User: The target is the Hpt domain-containing protein from Roseibium, possibly just one domain of it.

Target sequence: MVDAFDGRITELTAAFTKRLAAELDMLEKFGQELENSAADAAMFDRVCHVVHRLAGSSRVFGFGELTAPAQEVETLIANKAAPERIAEGTRQLADDIRRSISH

Starting binder sequence: SEKAEEFEEEMYSLFLQIIEELLKIAEKNGKNVPPEDVKELREIYQILKKSGPKNAEKAMEKGLKLIKKIAKKLKKKAKKEKQ

Backbone model:
């Protein structure tokens, strides 16, 4: 019984980590698009929604250190900050995600 | 927005499946899990089923905390029985 509960906790954490890796890839692409002045409105919307949900879900699955940096990116996008500011926030979030999933 | 919902739906579906399985295990082994914890787990499962993926975040948080709490209690009980 203990093994079943612990095994499922591990399974949930592993699934969320895999999702974080996919979101890291998307954020790195977004950062590159920002640096090349190539990000379109659809990409901004997609990233805004992803970071919004990441902020909430990361706390649920024990990655609460990601909440604040995800909220920062969401805020920068919502306030139409300069692309350089958004790229900086995105890179910081990506670095934090990479650190979290490499442990 | 549709991709964001798709990611949430996958985690929701996995979580719902896991809580259902753990609930069945807890109900079959009622001696080992306090009845109040089984009841709370059942309530969370029902809330998750009704809410769907878009409104499940709070219930999933409560559910994971409860699953961890139950696991901790089971480890403590198993350790005492080995002593």
């Amino acid at each position: 019984m203990v093994d079943a509960f612990d095994g499922r906790i591990t399974e949930l954490t592993a699934a969320f980590t895999k999702r974080l890796a996919a979101e890291l890839d998307m954020l790195e692409k977004f950062g590159q698009e920002l640096e090349n002045s190539a990000a379109d409105a659809a990409m901004f919307d997609r990233v805004c929604h992803v970071v919004h949900r990441l902020a909430g879900s990361s706390r649920v699955f024990g990655f609460g250190e990601l909440t604040a940096p995800a909220q920062e990116v969401e805020t920068l996008i919502a306030n139409k900050a300069a692309p350089e500011r958004i790229a900086e926030g995105t890179r910081q979030l990506a670095d934090d995600i990479r650190r979290s999933i490499s442990h | 927005s549709e991709k964001a919902e798709e990611f949430e739906e996958e985690m929701y579906s996995l979580f719902l499946q896991i809580i259902e399985e753990l609930l069945k295990i807890a109900e079959k082994n009622g001696k080992n899990v306090p009845p109040e914890d089984v009841k709370e787990l059942r309530e969370i499962y029902q809330i998750l089923k009704k809410s769907g993926p878009k409104n499940a975040e709070k219930a999933m948080e409560k559910g994971l905390k409860l699953i961890k709490k139950i696991a901790k209690k089971l480890k403590k009980k198993a350790k005492k029985e080995k002593q």

Advisor: The structures and effects discussed here are a model's predictions, plausible but not verified by experiment.

User: The binder's Ile25, in helix 1, rests against the target's Met1. What does Ile25→Phe do?

Advisor: Predicted binding is weaker, so the starting design remains the current lead. Phe25 keeps the target's Met1 and reaches Phe5, but binder Leu22 loses target Ala4, and binder Ile67 loses Phe5. The ring may crowd its neighbors.

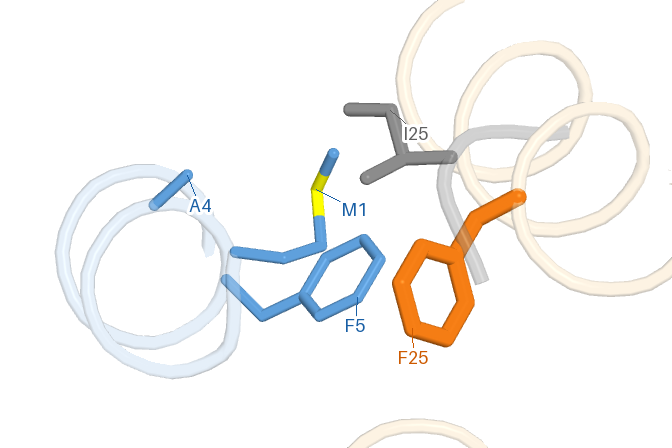
Ile25→Phe by target Met1, Ala4 and Phe5, with the old side chain gray, the new one orange and target residues blue. In every panel, a dashed line is a polar contact in that particular model; some don't hold up in repeat predictions, and the text doesn't count them.

User: What about Lys3→Arg/Met60→Glu/Leu64→Ala? Lys3 grazes the target's Arg46. In helix 3, Met60 brushes target Val60 and Phe61, and Leu64 leans on Phe61.

Advisor: The set is predicted to be harmless, with no gain, and is not kept. Arg3 skims the target's Ala22, Glu60 forms a salt bridge with target Arg53, and Ala64 still meets Phe61. The new charge pair might offset the smaller side chain at 64.

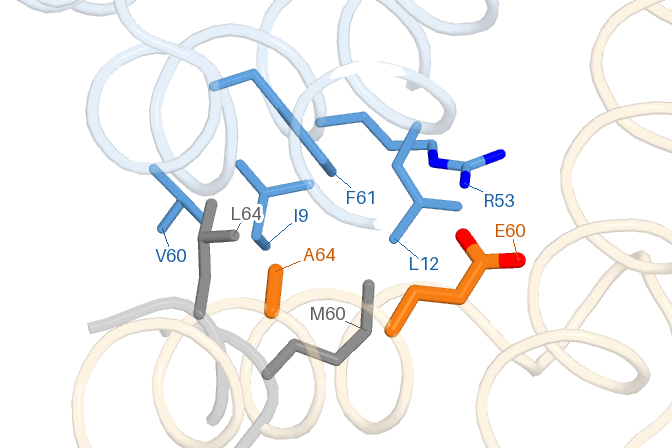
Leu64→Ala and Met60→Glu near target Arg53, Val60 and Phe61.

User: And Leu14→Glu/Ile25→Trp/Lys75→Arg? On the target, Leu14 touches Leu12 and Ile25 touches Met1, while Lys75 contacts Val2 and pairs with Asp6.

Advisor: This mutant is far less likely to bind, by the model, which finds no reliable placement for it. The lead stands. A charge beside the target's hydrophobic Leu12 could be costly, as could more bulk at binder position 25, but the effects cannot be separated.

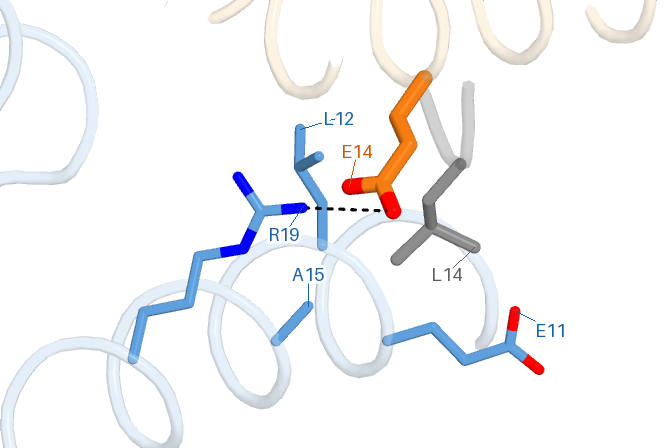
Leu14→Glu with target Glu11, Leu12, Ala15 and Arg19.

User: Ile67, in helix 3, lies against the target's Phe5 and Ile9. How does Ile67→Leu fare?

Advisor: Predicted affinity holds steady, and Ile67 stays. Leucine touches the same target residues, so an aliphatic side chain of equal size seems to serve equally well.

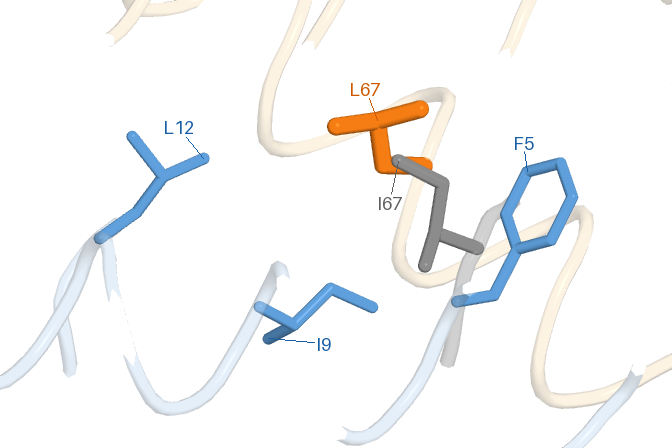
Ile67→Leu beside target Phe5, Ile9 and Leu12.

User: Asn32 sits in a binder loop, touching the target's Met1. What happens with Asn32→Leu?

Advisor: Predicted binding is about the same, and the lead is unchanged. Leu32 only grazes that methionine, so its hydrophobic surface probably finds little to cover.

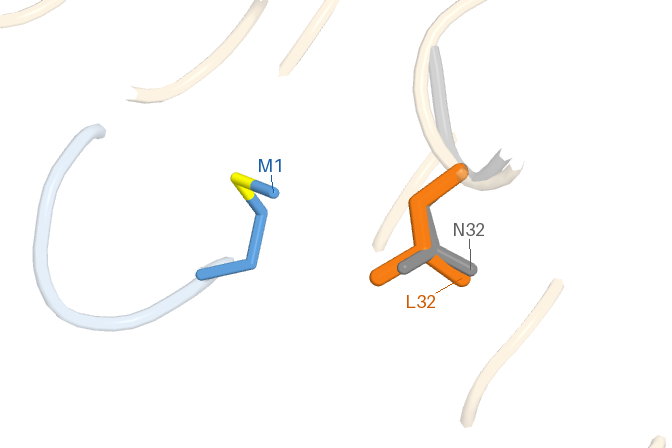
Asn32→Leu near target Met1, with the old binder overlaid on the new pose.

User: What of Ala4→Ile/Glu21→Asp/Leu64→Phe? Ala4 contacts the target's His49, Glu21 forms a salt bridge with target Arg8, and Leu64 meets target Phe61.

Advisor: The combination is predicted to be helpful and becomes the current lead. Ile4 lies against the target's Ala22, Glu23 and Met26, while Asp21 preserves the salt bridge. Phe64 spreads across target Ile9, Leu12, Val60 and Phe61, a hydrophobic patch well suited to an aromatic ring. Broader packing at binder positions 4 and 64 plausibly contributes, though no mutation can be credited alone.

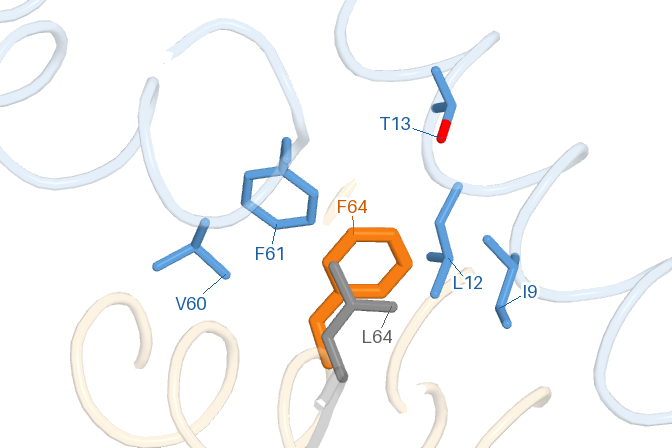
Leu64→Phe among target Ile9, Leu12, Val60 and Phe61.

User: In this lead, Glu57 of helix 3 rests on the target's Arg53 and Ser57. Does Glu57→Asn matter?

Advisor: It is predicted to be harmless but no help, so Glu57 remains. Asn57 touches the target's Val60 instead. The glutamate makes no salt bridge in this lead, which may explain why its charge is dispensable here.

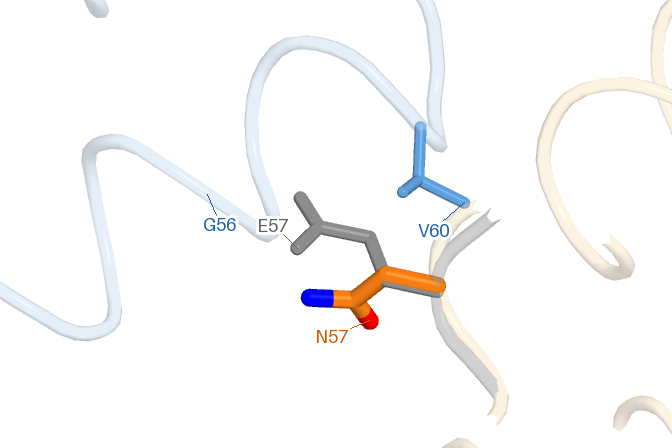
Glu57→Asn near target Gly56 and Val60, with the old binder overlaid on the new pose.

User: Leu74, late in helix 3, covers the target's Met1, Val2 and Phe5. What does Leu74→Ser do?

Advisor: Predicted affinity is essentially unchanged, and the mutation is not adopted. Ser74 makes only a glancing contact with target Val2. The leucine's packing apparently adds little, perhaps because it lies at the edge of the interface.

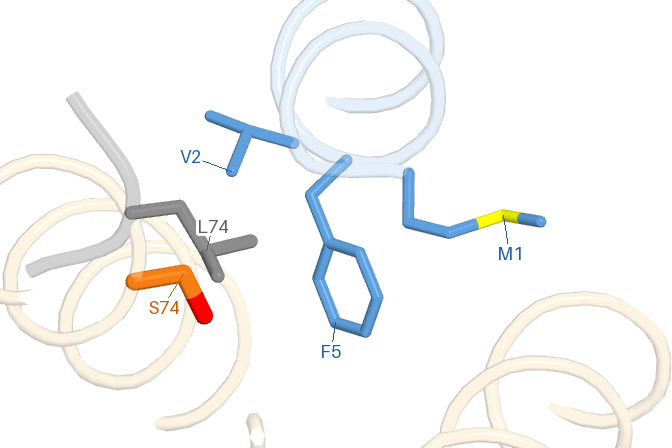
Leu74→Ser opposite target Met1, Val2 and Phe5.

User: How about Leu14→Met/Phe64→Leu/Ile67→Lys? On the target, Leu14 touches Glu11 and Leu12, Phe64 spans Ile9, Leu12, Val60 and Phe61, and Ile67 meets Ile9.

Advisor: Predicted affinity falls, and the lead stays. Met14 keeps the same partners, but Leu64 no longer reaches the target's Leu12 or Phe61. Lys67 shifts to target Phe5 and forms a salt bridge with Asp6. Binder Ile18 also loses target Glu11 and Leu12. Thinner hydrophobic packing may outweigh the new charge pair.

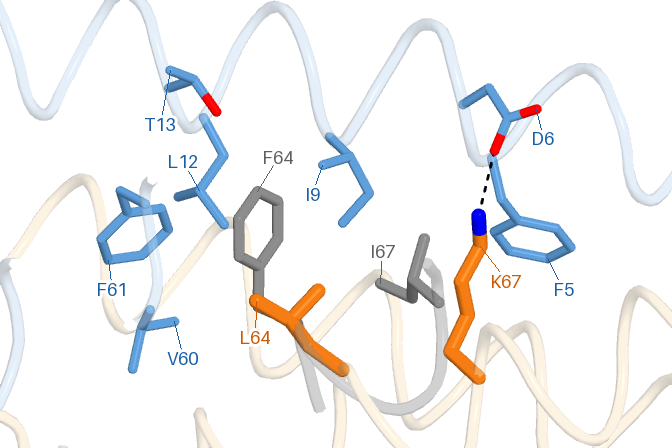
Phe64→Leu and Ile67→Lys with target Phe5, Asp6, Ile9, Leu12, Val60 and Phe61.

User: Leu22, in helix 1, nestles against the target's Ala4, Phe5 and Arg8. What is the effect of Leu22→Asp?

Advisor: Predicted binding is much weaker, so Leu22 stays. Asp22 retains only the target's Phe5 and makes no salt bridge with Arg8. The site probably needs nonpolar cover, and an unpaired carboxylate is costly to remove from water.

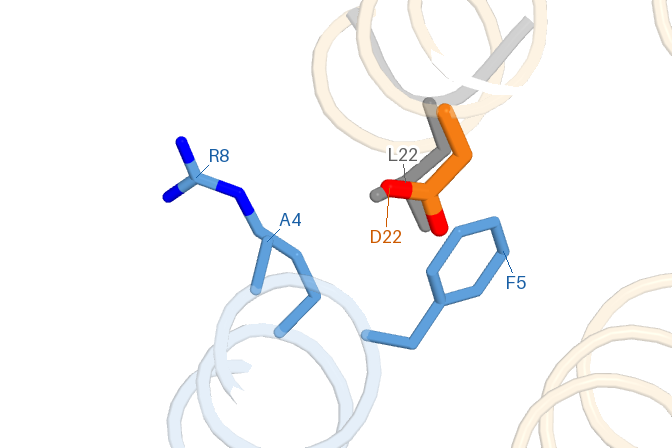
Leu22→Asp beside target Ala4, Phe5 and Arg8.

User: And Ile67→Thr, where the isoleucine contacts the target's Ile9?

Advisor: That is predicted to be harmful and is dropped. Thr67 touches the target's Phe5 instead of Ile9, and binder Leu22 slips off target Ala4 and Arg8. Since leucine is tolerated at 67, threonine is probably too small or too polar.

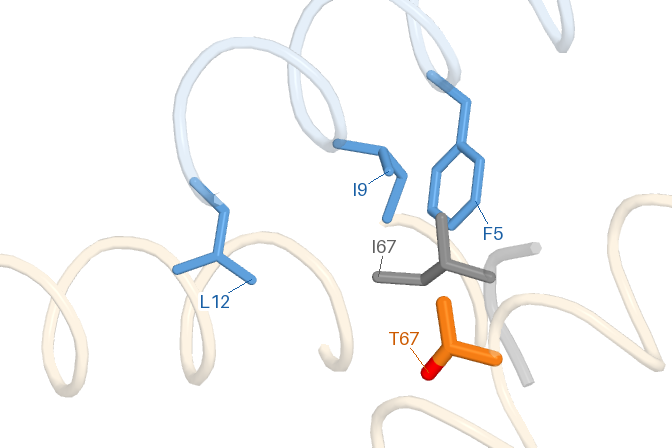
Ile67→Thr near target Phe5, Ile9 and Leu12.

User: What about Lys65→Tyr/Leu74→Tyr/Lys75→Met, all in helix 3? On the target, Lys65 touches Val60, Leu74 covers Met1, Val2 and Phe5, and Lys75 contacts Val2 and pairs with Asp6.

Advisor: By the model, this mutant is less likely to bind, leaving the lead in place. Tyr65 finds no stable partner, Tyr74 loses the target's Phe5, and Met75 keeps Val2 but cannot pair with Asp6. That missing salt bridge is one possible cause, though none is isolated.

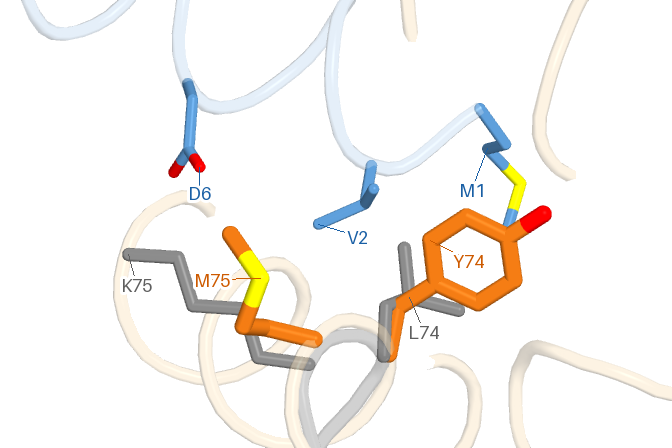
Leu74→Tyr and Lys75→Met by target Met1, Val2 and Asp6, with the old binder overlaid on the new pose.

User: The binder's Glu8, in helix 1, forms a salt bridge with the target's Arg53. What does Glu8→Met do?

Advisor: Predicted affinity rises sharply, making this the current lead. Met8 lies against the target's Arg19 and Arg53, and binder Met11 picks up target Phe16. Arginine has a hydrocarbon stem and a flat head that a flexible nonpolar side chain can cover. That packing may be worth more than a salt bridge competing with water.

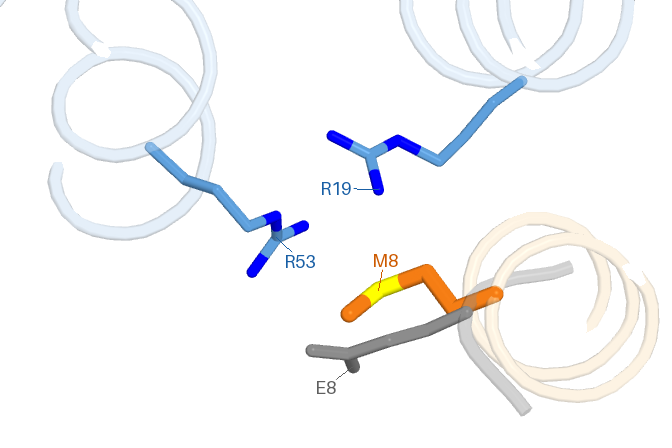
Glu8→Met with target Arg19 and Arg53.

User: Binder Glu57 now forms a salt bridge with the target's Arg19 while resting on Arg53. How does Glu57→Asn fare in this setting?

Advisor: Here predicted binding is weaker, and Glu57 is retained. Asn57 hydrogen-bonds to the backbone of target Gly56 and touches Val60, leaving both arginines. The same mutation was neutral earlier, so the likely difference is that there is now a salt bridge to lose.

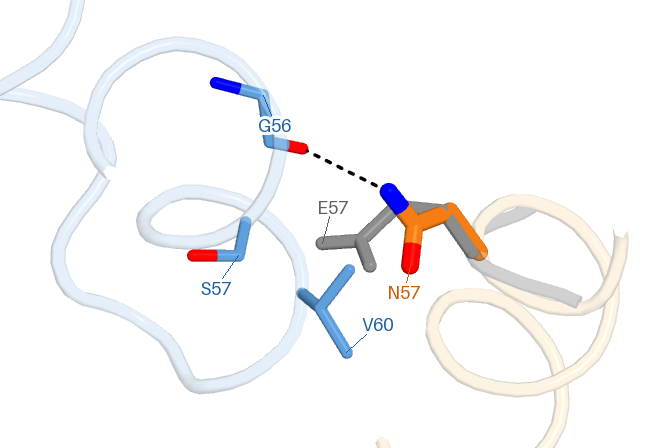
Glu57→Asn near target Gly56, Ser57 and Val60, with the old binder overlaid on the new pose.

User: The binder's Met11, in helix 1, contacts the target's Ala15, Phe16 and Phe61. What happens with Met11→Gln?

Advisor: The mutant is more likely to bind, by the model, and takes over as the current lead. Gln11 keeps the target's Ala15, gives up both phenylalanines and hydrogen-bonds to Arg19. A polar partner for that arginine seems to repay the lost hydrophobic contact.

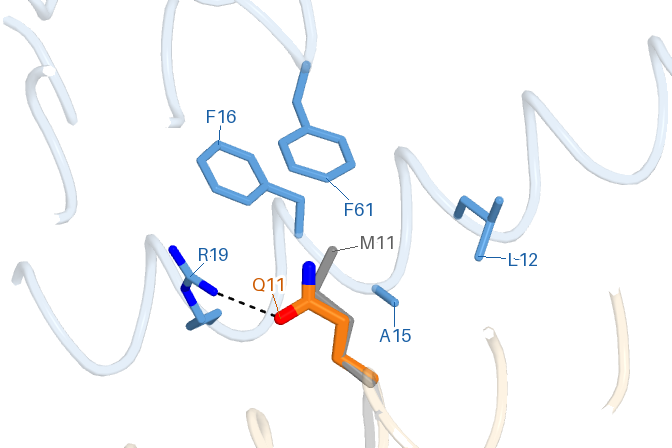
Met11→Gln among target Ala15, Phe16, Arg19 and Phe61.

User: Ile18, also in helix 1, sits against the target's Arg8, Glu11 and Leu12. What about Ile18→Leu?

Advisor: Predicted affinity falls, so Ile18 stays. Leu18 has the same partners, and binder Leu22 even regains target Ala4, so the contacts don't explain the result. Isoleucine's branching may simply fit better.

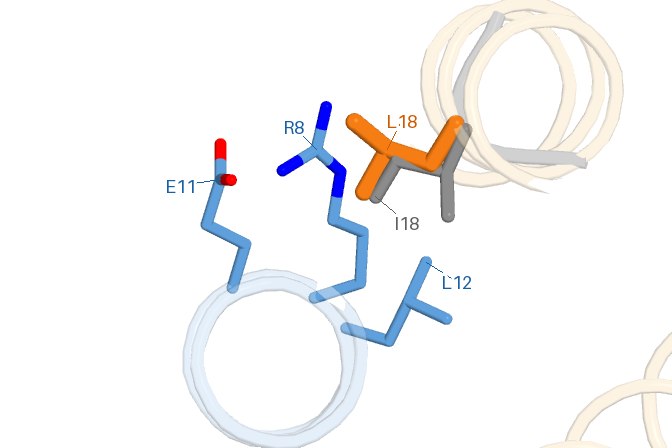
Ile18→Leu against target Arg8, Glu11 and Leu12.

User: And Ser1→Trp/Ile18→Gln/Leu22→Trp? Ser1 touches the target's Arg46 and hydrogen-bonds to it through its own backbone. Ile18 meets target Arg8, Glu11 and Leu12, and Leu22 meets Phe5 and Arg8.

Advisor: Together they are predicted to be very harmful and are discarded. Trp1 contacts the target's Met26 and Arg46 without the hydrogen bond. Gln18 keeps its neighbors and hydrogen-bonds to target Glu11, while Trp22 loses Arg8. Binder Asn32 and Leu74 come off target Met1, and binder Ile70 off Phe5. The bulky Trp22 may pry that end apart, though the other mutations could share the blame.

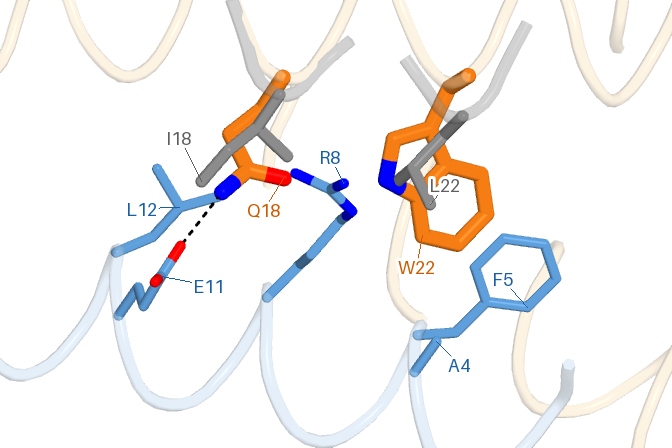
Ile18→Gln and Leu22→Trp near target Phe5, Arg8, Glu11 and Leu12.

User: What of Lys3→Arg/Glu57→Asp/Leu74→Gln? On the target, Lys3 brushes Ala22 and Asp25, Glu57 pairs with Arg19 and rests on Arg53, and Leu74 covers Met1, Val2 and Phe5.

Advisor: Predicted binding is weaker, and the lead holds. Arg3 grazes the target's Ala22, Asp57 forms salt bridges with Arg19 and Arg53, and Gln74 keeps only Val2. Lost packing at binder position 74 is an uncertain explanation, since serine was tolerated there in an earlier lead. The contacts point to no clear cause.

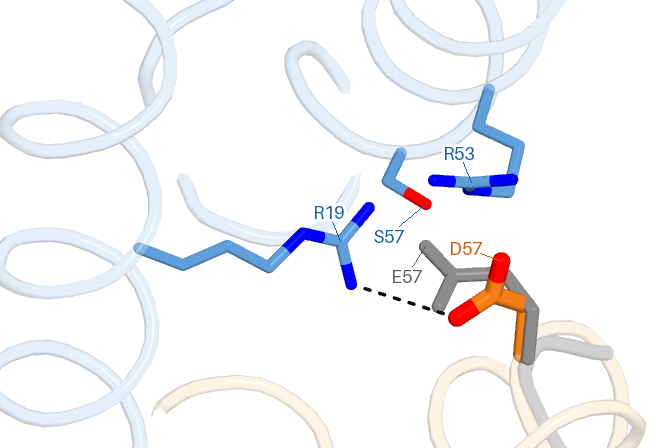
Glu57→Asp with target Arg19, Arg53 and Ser57.

User: Which design comes out best overall?

Advisor: The current lead, carrying Ala4→Ile/Glu8→Met/Met11→Gln/Glu21→Asp/Leu64→Phe. Its predicted binding is far stronger than the starting design's, and the model is confident in its interface.

Final sequence: SEKIEEFMEEQYSLFLQIIEDLLKIAEKNGKNVPPEDVKELREIYQILKKSGPKNAEKAMEKGFKLIKKIAKKLKKKAKKEKQ

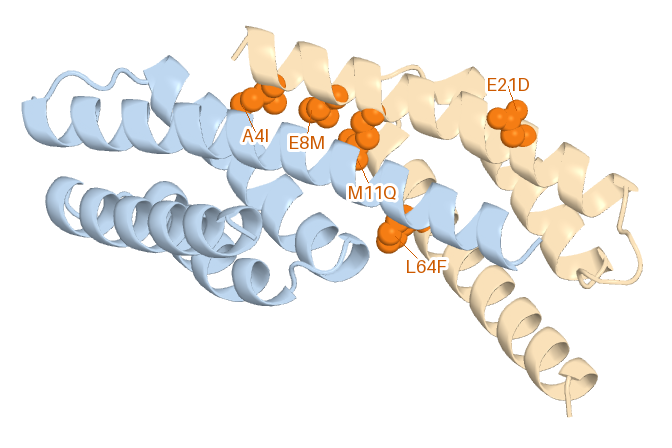
The whole final complex, with the target pale blue, the binder pale orange and side chains that differ from the start as orange spheres.

User: What does this target want from a binder?

Advisor: The predictions favor hydrophobic packing from helices 1 and 3 over the target's Phe5, Ile9, Leu12, Val60 and Phe61. On the binder, that means isoleucine at 18, leucine at 22 and isoleucine or leucine at 67, alongside Phe15, which is never varied. Phe64 and Ile4 broaden the packing, though their support comes only from combined mutations.

Around the target's Arg19 and Arg53, the model prefers mixed chemistry: methionine at binder position 8 for packing, glutamine at 11 for a hydrogen bond and, in that setting, glutamate at 57 for a salt bridge. Binder Asp21 and Lys75 pair with target Arg8 and Asp6, though neither is tested alone. Binder positions 32 and 74 tolerate the single mutations tried.

The predictions argue against aspartate at binder position 22, threonine at 67, aromatic bulk at 25 and even leucine at 18. A charge at 14 or 67 and tryptophan at 22 are suspect, on evidence from combinations only. Extra salt bridges do not reliably raise predicted affinity, so the model favors keeping the hydrophobic fit and placing polar groups where they have a partner.